# Minibinder mutations against a HAD family hydrolase

The target is a HAD family hydrolase from Chloroflexota.

Target sequence: MNIYFDVDYTLIAMDGTLRPHTKETFSRLIDDGHKIYIWSGVGDRSTDIDRLKLSKYVSGVFVKPLTDFEVGLTRFEVDPIPDFVVDDHREIVEHFGGIHIEPLYFRSSNDEQMKSLYEAVFEFSECGKSAHRGFKKKPEKGLDF

Starting binder sequence: QLEELYREQRQEGVAFVLQIKQEGGVSGEELRERMRQVRADFEKVVAKNPDLRVQVRFMYRKFLDAVLHVVRQQ

Predicted starting complex, target first:
């Protein structure tokens, strides 16, 4: 799957500290055959990806649409289309399907959310759903979106 | 200008959060005044660049969510 991760409060806390287990989780997702993409409503976060030594895991970096998601994919040249989104912002997860992850507002060495995320992606890959409390299934076409 | 403002507000936000944790909270008046000042700074960018309002509101919300989270834990 093409998995898209938000940056602020998903991968990094307010102070820029990387969320625990991020590199291990990215490595495991890649070993399972997934591709990892980064996007942010703030802009191009390539500098942060480089600073955090994440570049070797990442297949692309994009600007994230904040409204009108499908128009935004074209406008920001997002390619490939997201298969699974990991974000602390509920609406984008509901639109594309994925995990509404608990936000990491401030550094915490005890945060286990990246580990539970890996398990949710594995469950979704196996059976098309997950028991993860943040799991959102992509809606079928023709809804009032 | 907008990215620099976001970076500056994030740095100041960390300092404010650490102060709240050290003092065991913040008064509603002090919180309201701090958030008013932060919003005013972002609105200056919007006044010069009206097409950035959605992005600026998103950045302000990111800042506010972090501060309110810390306040609720105190």

All structures and binding effects described here are computed predictions, not experimental measurements.

## Round 1: A66->S

Binder A66, on helix 3, rests against target M14 and Y105. After A66->S, the predicted affinity is lower, so alanine stays. The mutant cannot be placed reliably on the target, possibly because a hydroxyl suits this largely nonpolar patch poorly.

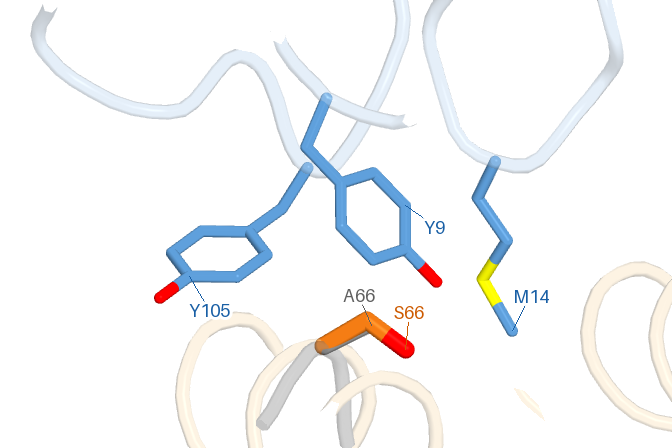
A66->S near target Y9, M14 and Y105, with the old side chain in gray, the new one in orange and target residues in blue. The close-ups each come from a single predicted structure, whose polar contacts are dashed; the text goes by what most predictions agree on, which may be fewer bonds.

## Round 2: K62->G

On helix 3, K62 forms a salt bridge with target D88 and meets target Y9 through packing and a backbone hydrogen bond. Compared with the parent sequence, K62->G is predicted to reduce affinity and is dropped. No dependable binding arrangement emerges. Glycine removes the charge pair and may also loosen the helix.

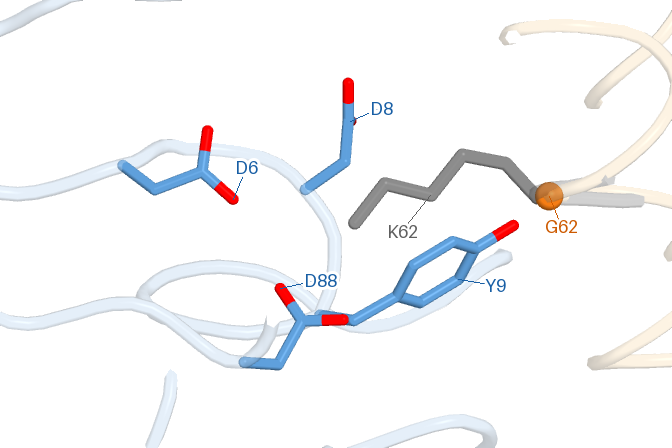
K62->G with target D6, D8, Y9 and D88.

## Round 3: V54->E

V54, on helix 3, leans on target L66. When V54->E is introduced into the parent sequence, modelled binding holds roughly steady, and valine is retained. Glutamate only grazes target L66 and R75. Binder V70 replaces L18 against target F106, and binder D65 leaves target Y105. The valine contact appears to contribute little.

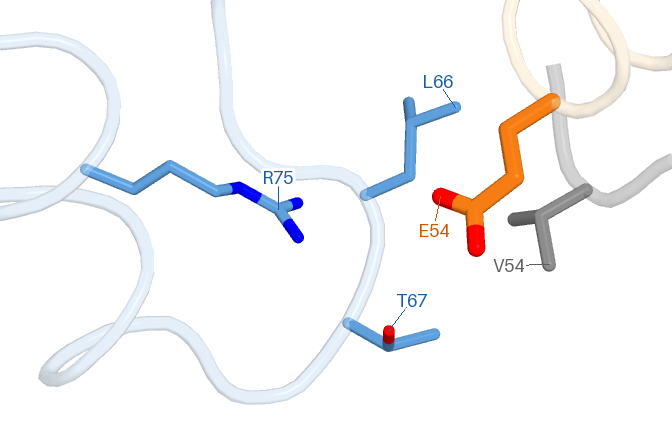
V54->E with target L66, T67 and R75.

## Round 4: A66->P

This mutation replaces the alanine lying against target M14 and Y105. Incorporating A66->P is expected to boost affinity, and it joins the parent sequence.

Proline touches target Y9, M14, Y105 and F106. Binder H69 and V70 also gain contact with target F106, while binder L18 loses it and F63 leaves target M14. Proline usually strains a helix, but here its nonpolar ring probably fills the patch well enough to outweigh that cost.

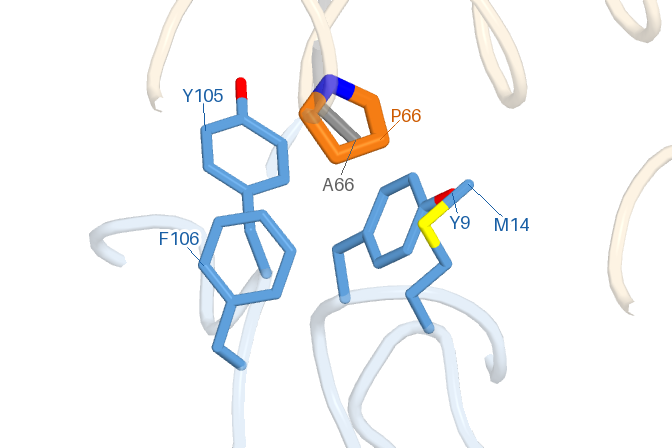
A66->P with target Y9, M14, Y105 and F106.

## Round 5: D65->A

D65, on helix 3, sits against target Y105. After D65->A, the computed affinity is lower, so aspartate stays. Alanine still touches the same tyrosine, leaving the decline unexplained by contacts.

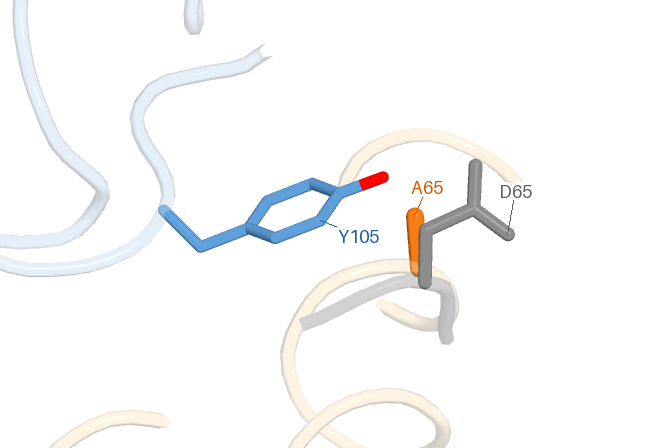
D65->A beside target Y105.

## Round 6: M59->I

M59, on helix 3, packs against target V42. Relative to the parent sequence, M59->I is predicted to reduce affinity and is discarded. Isoleucine hardly reaches that valine, and binder Q55 loses its hydrogen bond to the valine's backbone. A shorter, branched side chain may fit less comfortably than flexible methionine.

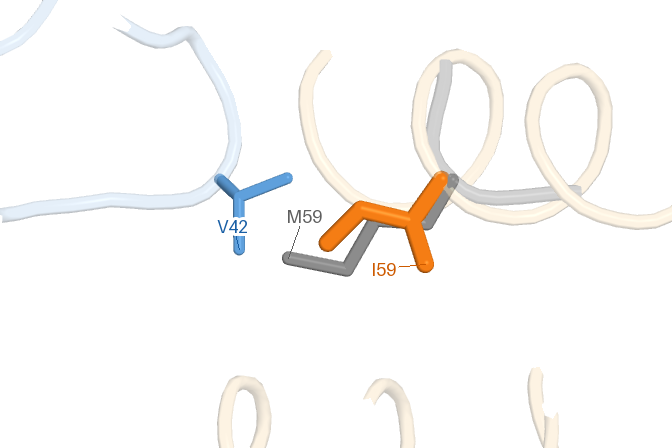
M59->I beside target V42.

## Round 7: F58->Y

The ring of F58, on helix 3, lies against target G41 and L66. When F58->Y is introduced, predicted binding improves, and the mutation is carried forward. Tyrosine keeps both contacts, adds target V42 and hydrogen bonds to target K64. The gain likely comes from giving that lysine a polar partner while preserving the ring's packing.

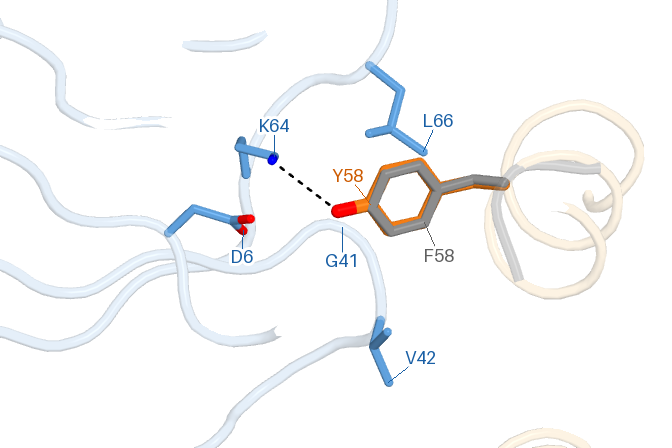
F58->Y with target D6, G41, V42, K64 and L66.

## Round 8: V14->R

Binder V14, on helix 1, contacts target M14 and D15. Incorporating V14->R is expected to reduce affinity sharply, so valine stays.

Arginine keeps those contacts but comes close to target R107. Binder R10 loses its hydrogen bond to target A13 and its packing with target M14, and binder P66 leaves target F106. Charge repulsion and disturbed neighbours probably outweigh the added packing of binder Y6 on target D8 and binder Y58 on target H89.

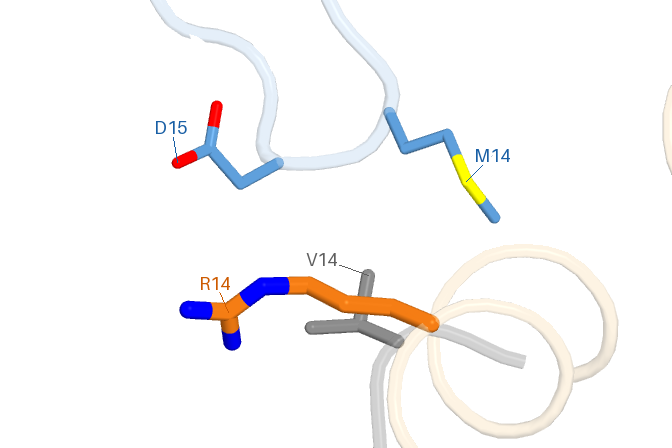
V14->R with target M14 and D15.

## Round 9: P66->D

Binder P66 nestles among target Y9, M14, Y105 and F106. After P66->D, the predicted affinity is far lower, and proline is retained. The mutant has no well-defined placement, plausibly because burying a carboxylate among these side chains is costly.

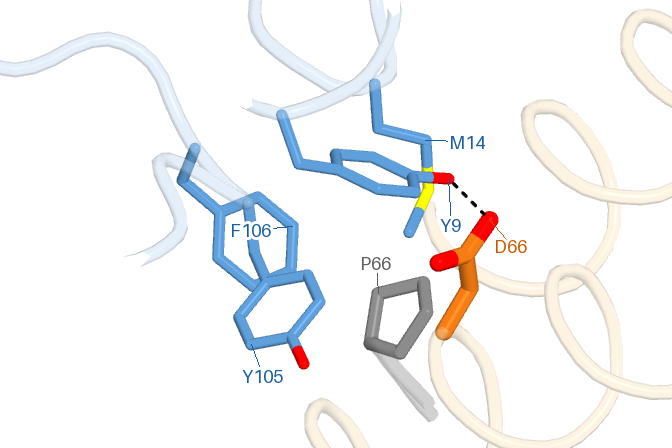
P66->D with target Y9, M14, Y105 and F106.

## Round 10: R10->V

R10, on helix 1, forms a salt bridge with target D8, packs against target Y9 and M14, and hydrogen bonds to the target backbone at A13 and M14. It also lies near the like charge of target R45. Compared with the parent sequence, R10->V is predicted to reduce affinity greatly and is dropped.

Valine merely brushes target M14, although binder Y58 picks up target H89. Losing arginine's polar network likely costs much more than relieving any repulsion returns.

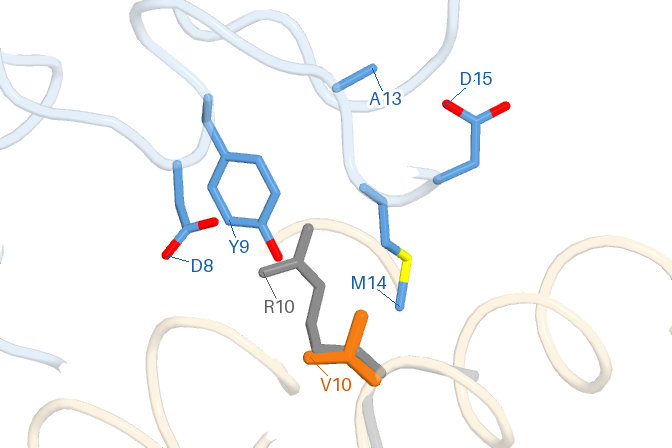
R10->V with target D8, Y9, A13, M14 and D15.

## Round 11: V17->L, Y58->F, P66->A

V17, on helix 1, touches target F106. Binder Y58 contacts target G41, V42, K64 and L66, and P66 fills the patch around target M14. When V17->L, Y58->F and P66->A are introduced together, modelled binding declines steeply, and none is kept. No reliable complex is predicted. Undoing two earlier gains probably contributes, but the leucine's effect cannot be separated.

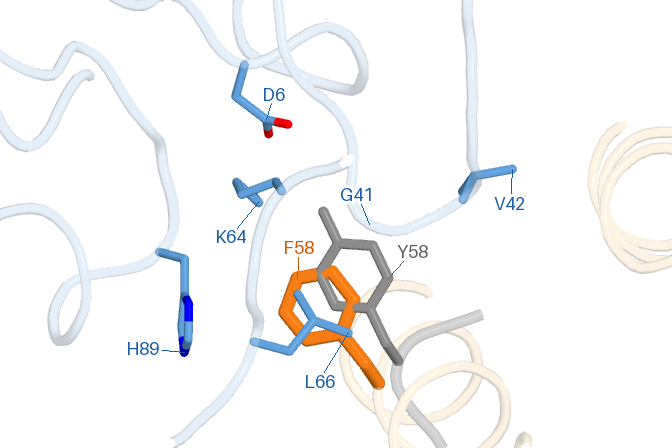
Y58->F with target D6, G41, V42, K64, L66 and H89.

## Round 12: K62->V, D65->Y, P66->G

Binder K62 now pairs with target D6 and D88 and contacts target D8 and Y9. Binder D65 touches target Y105, and P66 occupies the adjoining patch. Incorporating K62->V, D65->Y and P66->G is expected to reduce affinity severely, so the parent sequence stands. The bound position becomes uncertain. Lost salt bridges, lost packing and a more flexible helix could all contribute.

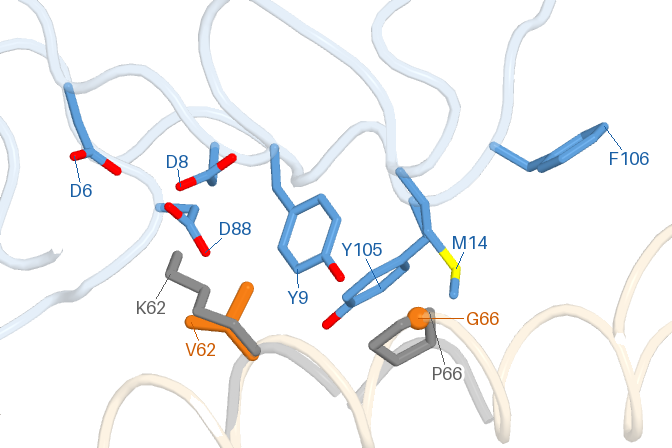
K62->V and P66->G with target D6, D8, Y9, M14, D88, Y105 and F106.

## Round 13: E3->L, E8->Q, Q22->R

On binder helix 1, E3 grazes target V42, while E8 and Q22 make no lasting target contact. After E3->L, E8->Q and Q22->R, the predicted affinity is higher, and all three enter the parent sequence.

L3 lightly touches target V42 and D44, and binder Q8 and R22 stay out of the interface. The unchanged binder R7 gains a salt bridge with target D48, while also nearing target R45. A more positive binder may suit this aspartate-rich site, though no single mutation can be credited.

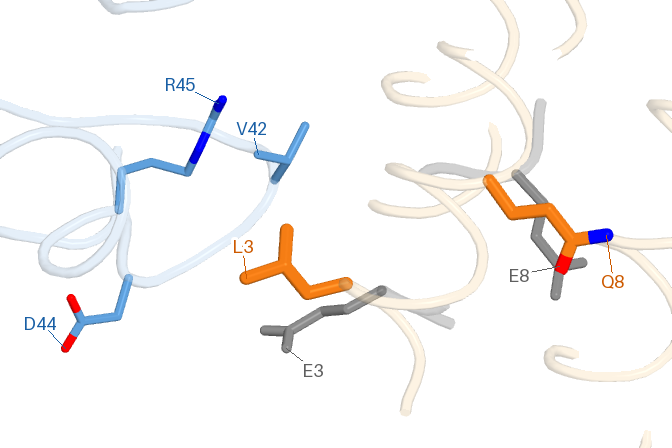
E3->L and E8->Q with target V42, D44 and R45.

## Round 14: K21->R, M59->I, D65->A

K21, on helix 1, skims target F106, while binder M59 and D65 meet target V42 and Y105, respectively. Compared with the parent sequence, K21->R, M59->I and D65->A are predicted to reduce affinity greatly and are discarded.

The replacements keep similar contacts, and binder L3 gains target R45. However, binder V54 leaves target L66 and Y58 leaves target V42. M59->I and D65->A are each unfavorable alone, so their costs may accumulate.

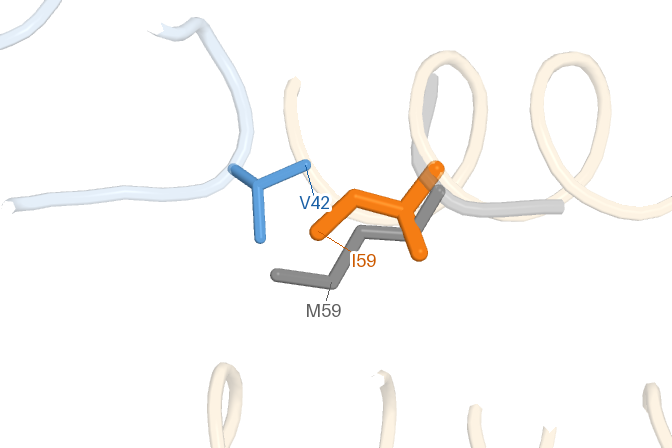
M59->I beside target V42.

## Round 15: V45->L

Binder V45, on helix 2, has no persistent target contact. When V45->L is introduced, predicted binding declines, so valine stays. Leucine is also outside the interface, and the contacts offer no explanation.

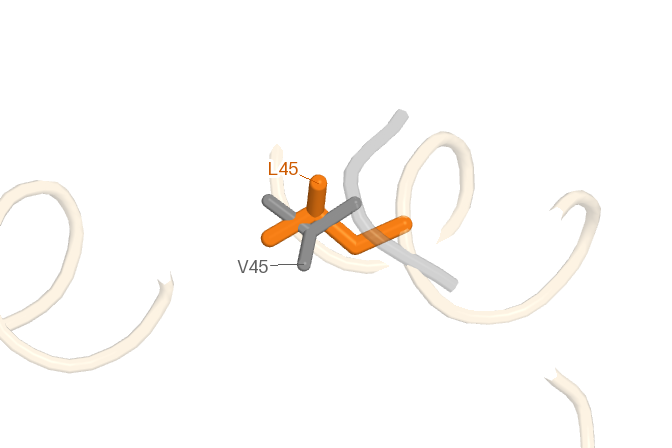
V45->L, with no target residue near enough to show.

## Round 16: V17->I, K62->R, D65->N

Binder V17 touches target F106, K62 bridges target D6 and D88, and D65 meets target Y105. Incorporating V17->I, K62->R and D65->N is expected to reduce affinity sharply, and none is kept.

Isoleucine adds target M14, arginine keeps both salt bridges, and asparagine still touches target Y105. These contacts do not account for the loss, and the responsible mutation or combination is unknown.

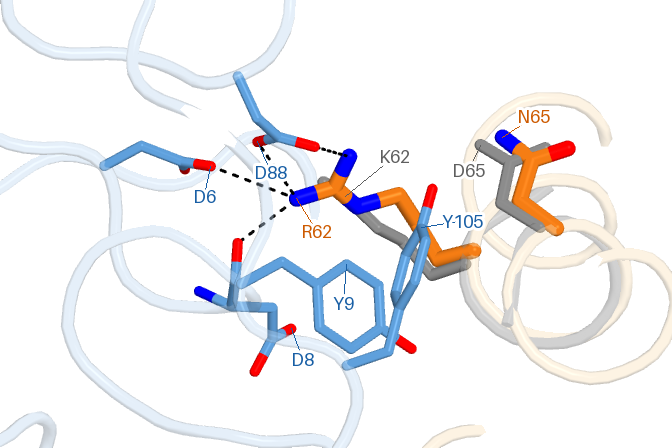
K62->R and D65->N with target D6, D8, Y9, D88 and Y105.

## Round 17: K21->R

Binder K21 makes only glancing contact with target F106. After K21->R alone, the computed affinity is about the same, and lysine is retained. Arginine lies more fully against that ring, apparently to little benefit. This points toward the other two mutations as the source of the loss in round 14.

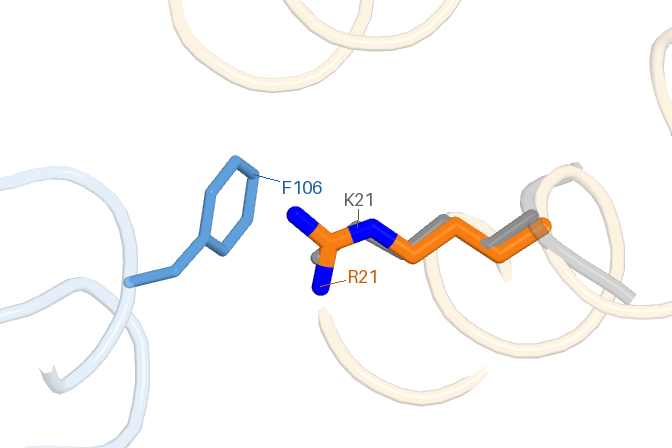
K21->R beside target F106.

## Round 18: R39->K

R39, on binder helix 2, has no regular partner on the target. Relative to the parent sequence, R39->K is predicted to roughly preserve affinity and is not adopted. Lysine has no partner either, though binder Y58 gains contact with target H89. Keeping the charge at a position outside the interface probably changes little.

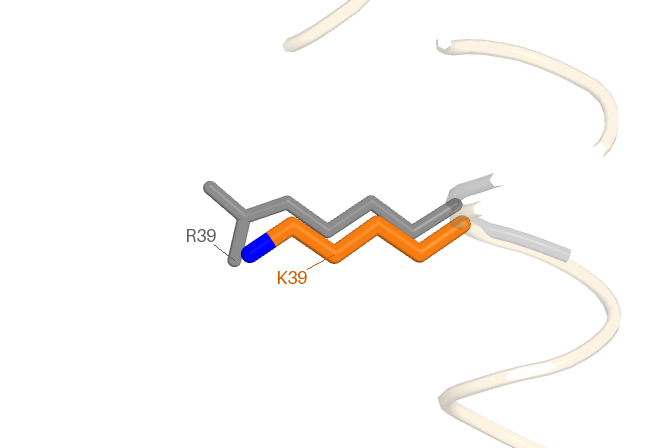
R39->K, with no target residue near enough to show.

## Round 19: R53->E, Y58->H, P66->A

On binder helix 3, R53 makes no lasting target contact, Y58 packs around target G41 and bonds to target K64, and P66 fills the nonpolar patch. When R53->E, Y58->H and P66->A are introduced, modelled binding declines steeply, so the parent sequence stands.

Glutamate stays outside the interface. Histidine keeps target G41 and L66 but loses V42 and K64, and alanine holds only target M14. Binder Q55 loses its bond to target V42, F63 regains target M14, and R7 moves away from target R45. Thinner contacts at positions 58 and 66 are a likely cause, though the charge reversal may also matter.

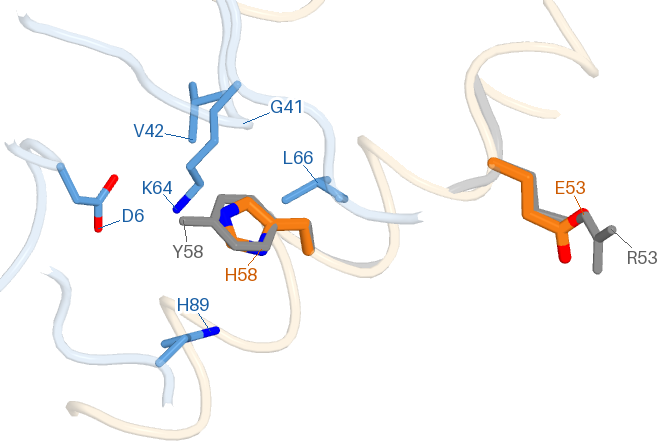
Y58->H and R53->E with target D6, G41, V42, K64, L66 and H89.

## The resulting design: E3->L, E8->Q, Q22->R, F58->Y, A66->P

The best design comes from round 13. It is predicted to bind far better than the starting binder, with a confidently modelled interface.

Final binder sequence: QLLELYRQQRQEGVAFVLQIKREGGVSGEELRERMRQVRADFEKVVAKNPDLRVQVRYMYRKFLDPVLHVVRQQ

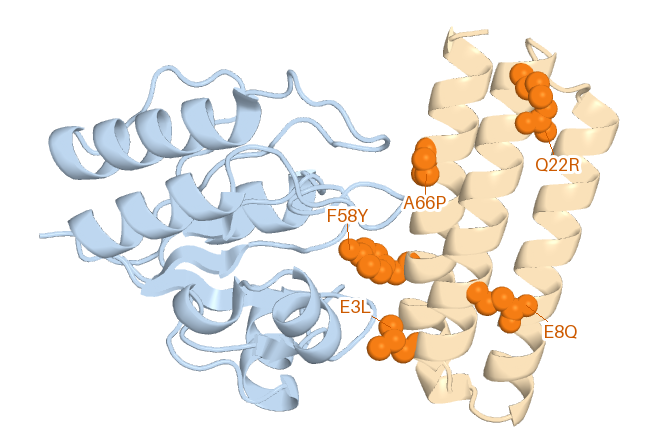
The final complex, with the target in pale blue, the binder in pale orange and the side chains that differ from the start as orange spheres.

## What this target wants from a binder

The predictions favor positive side chains facing the target's aspartates. On the binder, R10 pairs with target D8 and bonds to nearby backbone, K62 pairs with target D6 and D88, and R7 reaches target D48.

They also favor closely fitting nonpolar and aromatic groups. Proline is the best residue tried at binder position 66, facing target Y9, M14, Y105 and F106. Tyrosine at position 58 combines ring packing with a hydrogen bond to target K64. Binder V14, M59 and D65 are worth keeping, while Y6, V17, Q55, H69 and V70 supply further contacts that are not tested individually.

The predictions disfavor serine or aspartate at binder position 66, short uncharged replacements at 10 or 62, arginine at 14 and isoleucine at 59. Positions 21, 39 and 54 tolerate the single mutations tried. Elsewhere, even conservative mutations can lower predicted affinity, including V45->L outside the interface.